Researcher: The target is the bacterial flagellar secretion chaperone FliS: MMNNPYLEIMVANANPVRLVIMLYEKAINCLENALEIGDTEDFDMQRSKYEEMGRALEIISVLDAILDMEKGGEIAKNLREIYRSLTDELTYQMLKEDKERLEKVVKILKNLKSAWEEVERIHYGKAQKVAPGV

The starting design is an 82-residue minibinder: MSLRAFIRFLLALLGGLGGDFADEMDDLEDDDDDEDNKEIRRYFQEIVEMLLSGDYDEEDREEMVELLAQMAEKRRRRRRRR

Co-folded model of the target and the binder:
Amino acid sequence: MMNNPYLEIMVANANPVRLVIMLYEKAINCLENALEIGDTEDFDMQRSKYEEMGRALEIISVLDAILDMEKGGEIAKNLREIYRSLTDELTYQMLKEDKERLEKVVKILKNLKSAWEEVERIHYGKAQKVAPGV
Amino acid sequence: MSLRAFIRFLLALLGGLGGDFADEMDDLEDDDDDEDNKEIRRYFQEIVEMLLSGDYDEEDREEMVELLAQMAEKRRRRRRRR
Repeated sequence: MMNNPYLEIMVANANPVRLVIMLYEKAINCLENALEIGDTEDFDMQRSKYEEMGRALEIISVLDAILDMEKGGEIAKNLREIYRSLTDELTYQMLKEDKERLEKVVKILKNLKSAWEEVERIHYGKAQKVAPGV
Repeated sequence: MSLRAFIRFLLALLGGLGGDFADEMDDLEDDDDDEDNKEIRRYFQEIVEMLLSGDYDEEDREEMVELLAQMAEKRRRRRRRR
């Protein structure tokens, strides 16, 4: 078993918004891996594809579960609706693949991730963008 | 949409997770960063570490569910103490 000690340190030092962003990054990467595998008759690759989609589904389910509905009010309610729509779509994708719809899920996650990145910048750091450029 | 409106929208989405931007989000508890809030953060850190590792099995999933339940319980305790 390979443990990643850098991962442990990164998580320990991350503010709560950064933790959410890291989850978004993982979910997006999982779905992009599934898209890259695509249609296949190879059972091993097909299993890997659905494992990647299952991981993304689990991450989004956790994001839904951690919402503070009492403090978050209407906006937490709206975000929960988005998460549940995404998990419903991913569950359907495991039954009936649709590449274009899966790409839409990735786009929605990327837009939400960008929103959380702005929150992190404003709330935890007004640090200048260090050579963002690439 | 203006950058300021966008920022306010996103800060509202964070309600309760961060806990230290109360000026915009209204903090109803009378003590910040109490022991329950620290435990909620620790549980979330453990869940994130598991999910990012990609090397978790069914026993780990059961642990994640337990941690999520404990986070919810700690939030209810905070409300009840008020």

How does it sit?

Modeller: Every structure and outcome here reflects a computational prediction, with nothing measured in a lab. Binder helix 3 lays Phe44, Val48, Leu51 and Leu52 on a hydrophobic target surface around Leu19, Leu23 and Val62. Helix 1 meets target Ile75, Ala115 and Val119, while helix 4 forms salt bridges to target Glu58 and Glu70.

Researcher: Binder Leu14 touches target Val119, and Ile47 touches target Val62. Would you keep or drop a design with L14S and I47L?

Modeller: Drop it; predicted binding suffers badly. No reliable pose emerges. Serine may remove needed hydrophobic bulk, but neither substitution is isolated.

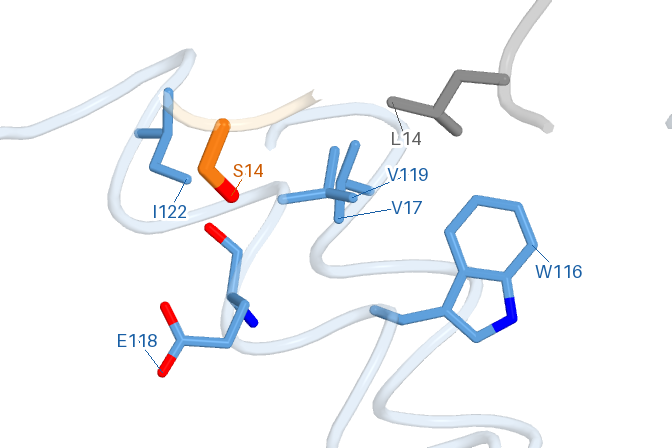
L14S overlaid on the earlier pose near target Trp116 and Val119, with the old side chain gray, the new orange and target residues blue. Here and below, any dashes link polar atoms that lie close in one sampled model; only those that persist from model to model count as bonds in the text.

Researcher: Binder Tyr56 rests against target Glu58 and hydrogen-bonds to it. Is Y56D a predicted improvement?

Modeller: No, a large step backward. The binder has no convincing placement. Aspartate probably sacrifices the ring's packing and repels the glutamate.

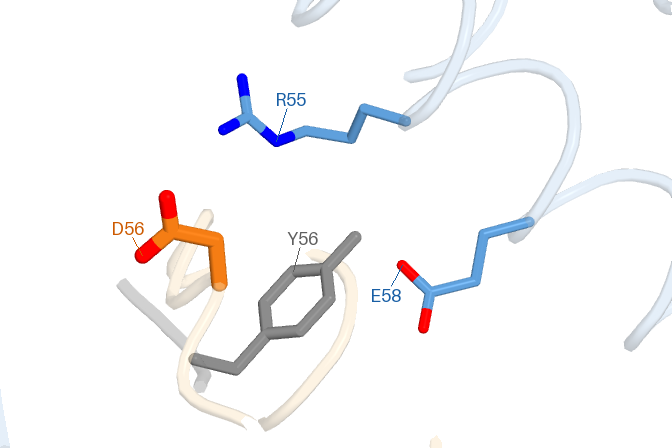
Y56D with target Arg55 and Glu58.

Researcher: Binder Leu14 contacts target Val119, Arg41 grazes Pro16, and Leu52 meets Leu7, Met22, Leu23 and Lys26. How would you classify predicted binding with L14Y, R41E and L52A?

Modeller: Sharply decreased. The pose becomes uncertain. Alanine could leave Leu52's patch unfilled, though the others may contribute.

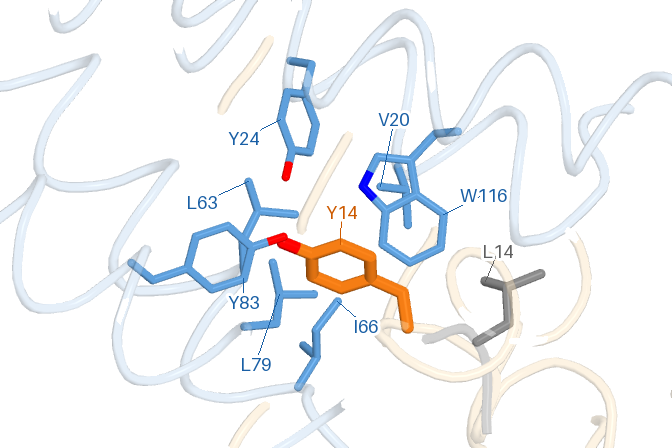
L14Y overlaid on the earlier pose near target Val20, Tyr83 and Trp116.

Researcher: Binder Leu13 touches target Ile75, and Leu17 has no lasting contact. Do L13A and L17I bring stronger binding?

Modeller: Yes, in the prediction, and this becomes the current lead. The pose shifts: Ala13 touches target Ala76 and forms a backbone-to-backbone hydrogen bond with Asp68, while Ile17 reaches Pro16 and Ile66. Binder Phe6 and Phe9 pick up target Ile75, and Leu10 gains Trp116. Alanine may let helix 1 settle closer, though the credit is shared.

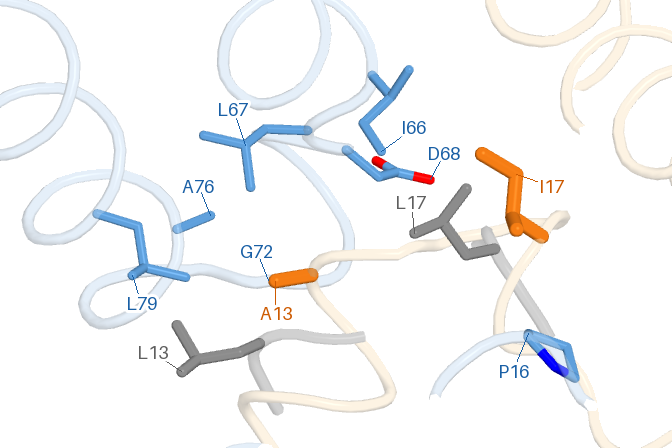
L13A and L17I near target Ile66, Asp68 and Ala76, with the old binder overlaid on the new pose.

Researcher: Binder Ala12 touches target Lys71, Leu52 covers the Met22 patch, and Leu68 meets Ala65. Keep or drop A12L, L52N and L68A?

Modeller: Drop them; modelled binding falls steeply. No dependable pose remains. Polar asparagine in that largely hydrophobic patch is one plausible cause.

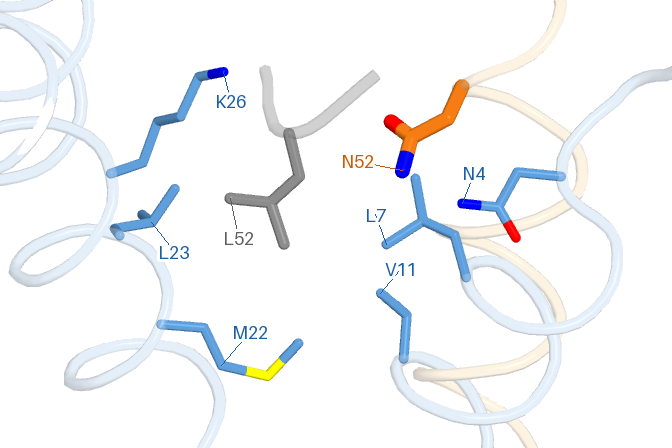
L52N overlaid on the earlier pose near target Leu7, Met22 and Leu23.

Researcher: Binder Phe9 touches target Ile75, and Leu11 meets Val119 and His123. Binder Arg75 hydrogen-bonds to the target's Ile66 and Leu67 backbone and salt-bridges Asp68. Do F9Y, L11K and R75K improve on the current lead?

Modeller: No, a predicted step backward. The pose moves, Tyr9 only brushes target Asn78, Lys11 loses steady contact, and Lys75 keeps only the Ile66 bond. Lysine probably cannot reproduce arginine's multiple hydrogen bonds, and helix 1 loses packing too.

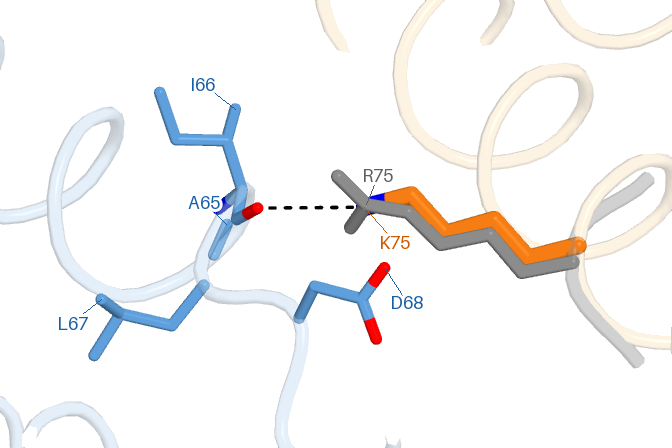
R75K with target Ile66, Leu67 and Asp68.

Researcher: How would you classify Y56P, which replaces the tyrosine bonded to target Glu58?

Modeller: Predicted binding decreases. Proline hardly reaches Glu58 and has no hydroxyl to offer it, which likely explains the loss.

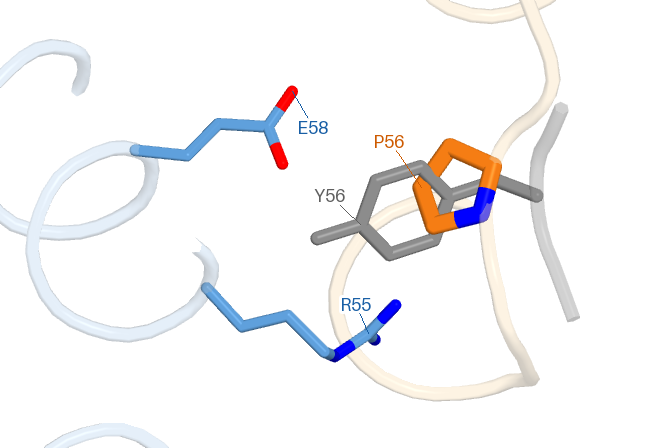
Y56P with target Arg55 and Glu58.

Researcher: Binder Leu10 lies against target Ile75, Trp116 and Val119. Does L10M strengthen binding?

Modeller: Yes, stronger binding is predicted, making this the current lead. Methionine keeps those partners and adds target Ala115. Its longer, flexible chain seems to fit this hydrophobic hollow better.

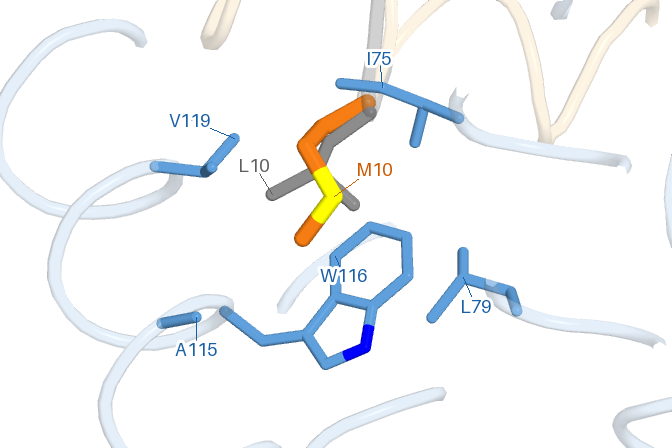
L10M with target Ile75, Ala115, Trp116 and Val119.

Researcher: Binder Asp55, in a loop, skims target Met1. Keep or drop D55L?

Modeller: Drop it; computed binding suffers greatly. Leucine finds no steady partner, the pose shifts, and binder Arg75 loses its salt bridge to target Asp68. The local contacts don't explain so large an effect.

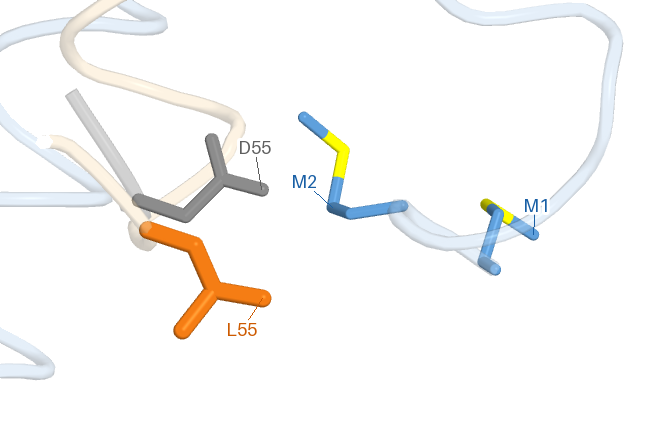
D55L with target Met1 and Met2.

Researcher: Binder Ala13 adjoins target Asp68 and Ala76, Arg61 salt-bridges Glu58, and Leu68 touches Ala65. Are A13E, R61Y and L68I an improvement?

Modeller: No, a major predicted setback. The binder repositions and Glu13 loses contact. Tyr61 touches target Glu58 without a salt bridge, while Ile68 adds Val62. Either lost polar interaction could matter.

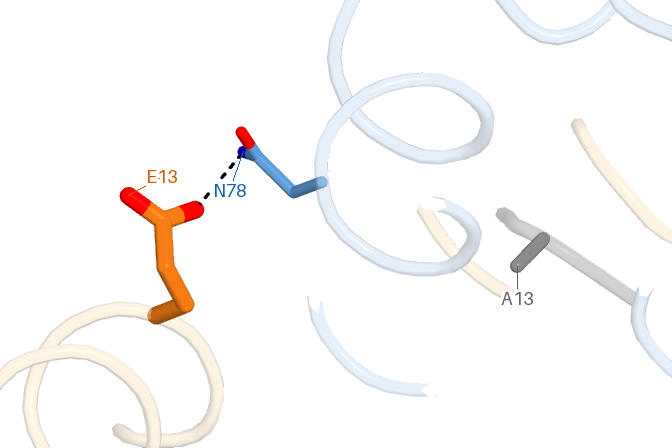
A13E near target Asn78, with the old binder overlaid on the new pose.

Researcher: How would you classify L68I alone, replacing the leucine on target Ala65?

Modeller: Essentially unchanged in the prediction, so the current lead stays. Isoleucine makes the same contact, suggesting the previous loss comes from A13E, R61Y or both.

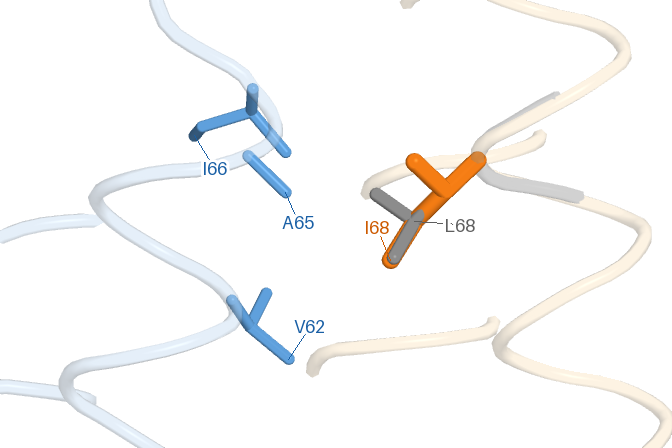
L68I with target Val62, Ala65 and Ile66.

Researcher: Binder Ile7 touches target Val119 and Ile122, Phe9 meets Ile75, and Gly18 grazes Pro16. Do I7V, F9A and G18A bind more strongly?

Modeller: Yes, as modelled, and they join the current lead. Val7 and Ala9 keep the same partners, Ala18 brushes target Pro16 and Tyr124, and binder Phe6 gains Val119. Trimming may help helix 1 seat itself, but no single substitution can claim the gain.

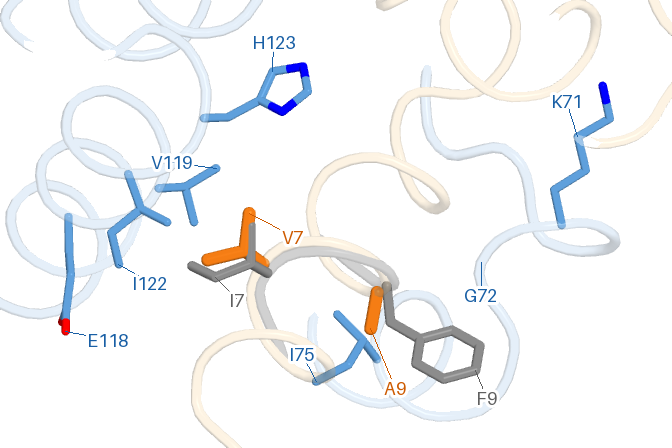
I7V and F9A with target Ile75, Val119 and Ile122.

Researcher: Binder Leu14 now sits against target Val20 and Trp116. Keep or drop L14Y?

Modeller: Drop it; expected binding suffers. Tyrosine adds target Leu63, Ile66 and Leu67, hydrogen-bonding to Tyr83 and the Leu63 backbone. Yet binder Arg75 loses target Asp68, so the larger ring may fit at helix 4's expense.

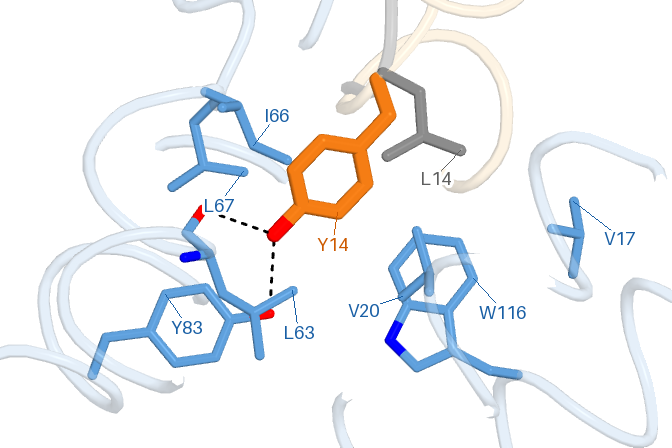
L14Y with target Val20, Leu63, Tyr83 and Trp116.

Researcher: Binder Ala12 skims target Asp68, Lys71 and Gly72, Ile17 touches Ile66, and Tyr56 bonds to Glu58. Are A12R, I17L and Y56N an improvement?

Modeller: No, they are predicted to be worse. Arg12 and Leu17 make much the same contacts as before, but Asn56 lets go of target Glu58, making it the likeliest cause.

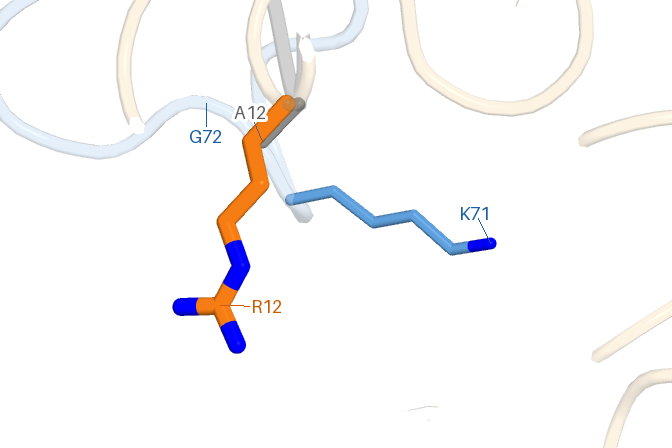
A12R with target Lys71 and Gly72.

Researcher: How would you classify A13Y, replacing the alanine beside target Asp68 and Ala76?

Modeller: Predicted binding is greatly decreased. Tyrosine keeps the backbone bond and reaches target Leu67, Leu79 and Trp116, but binder Arg75 loses its links to Leu67 and Asp68. The bulk probably disturbs that target loop.

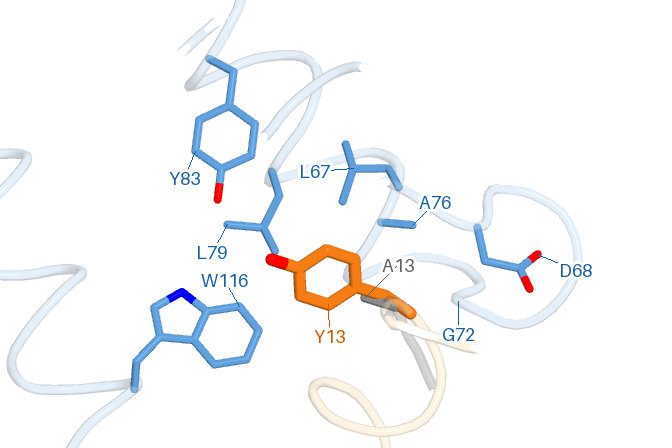
A13Y with target Leu67, Asp68, Leu79 and Trp116.

Researcher: Binder Asp55 makes only glancing contact with target Met1. Does D55E strengthen binding?

Modeller: No; predicted binding roughly matches the current lead, which stays. Glutamate rests on Met1 to little effect. Since leucine fares so poorly here, charge or polarity may be what counts.

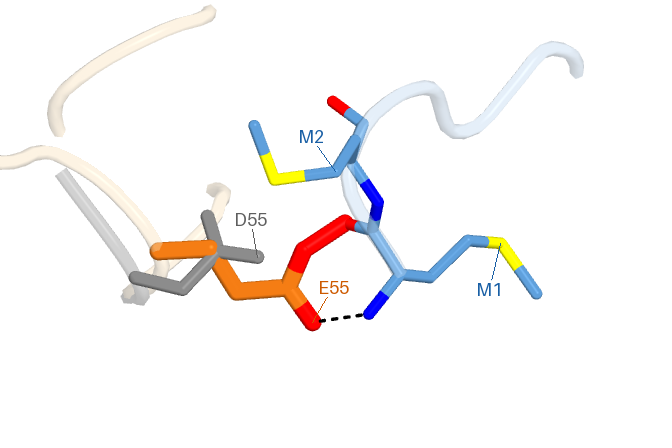
D55E with target Met1 and Met2.

Researcher: Binder Ala13 adjoins target Asp68 and Ala76, Phe44 covers Leu19, Val20, Leu23 and Ile66, and Leu51 meets Leu23, Ile59 and Val62. Keep or drop A13N, F44W and L51V?

Modeller: Drop them; predicted binding is far weaker. No trustworthy pose forms. Crowding at 13 or 44, or a gap at 51, could be responsible.

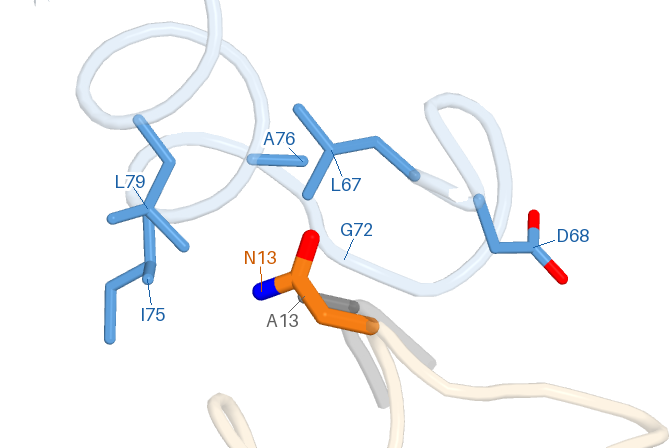
A13N with target Asp68, Ile75 and Ala76.

Researcher: Binder Leu11 touches target Val119 and His123, and Arg75 grips the loop around Asp68. Are L11S and R75K an improvement?

Modeller: No, a modelled step backward. Serine only grazes its partners, and lysine again retains just the bond to target Ile66. Both losses plausibly contribute.

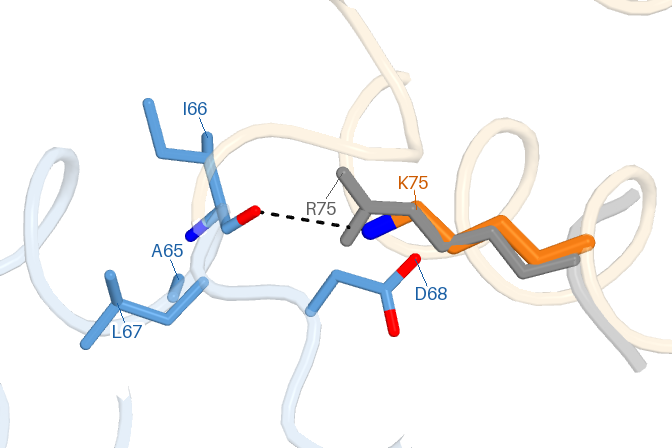
R75K with target Ile66, Leu67 and Asp68.

Researcher: Binder Leu14 contacts target Val20 and Trp116, Val48 meets Leu19 and Leu23, and Leu52 touches Leu7, Met22 and Lys26. How would you classify L14H, V48Y and L52Y?

Modeller: Strongly decreased in the prediction. The binder's position is unresolved. These rings may be too bulky or polar for sites that suit aliphatic chains.

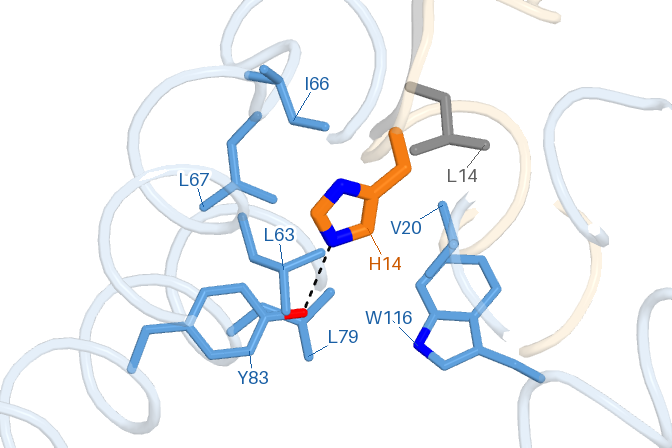
L14H with target Val20, Leu63 and Trp116.

Researcher: Which design comes out best overall?

Modeller: The one carrying I7V, F9A, L10M, L13A, L17I and G18A, with a confident modelled interface and far better predicted binding than the start: MSLRAFVRAMLAALGGIAGDFADEMDDLEDDDDDEDNKEIRRYFQEIVEMLLSGDYDEEDREEMVELLAQMAEKRRRRRRRR

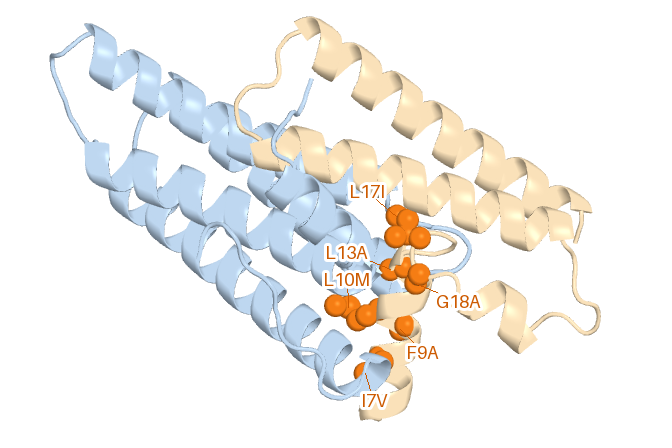
The final complex, with the target pale blue, the binder pale orange and side chains that differ from the start as orange spheres.

Researcher: What does this target want from a binder?

Modeller: The predictions favor two hydrophobic faces with polar anchors beside them. On binder helix 1, they favor methionine at 10 and leucine at 14 against target Trp116, leucine at 11, and a small alanine at 13. On helix 3, Phe44, Val48, Leu51 and Leu52 cover the surface around target Leu19 and Leu23, though they change only in combined substitutions. Binder Tyr56 and Arg61 hold target Glu58, and Arg75 holds the Asp68 loop.

The predictions argue against replacing Tyr56, putting leucine at 55, or placing tyrosine at 13 or 14, where extra contacts come with a loosened Arg75. Less certainly, they disfavor lysine at 75 and polar residues on the hydrophobic faces.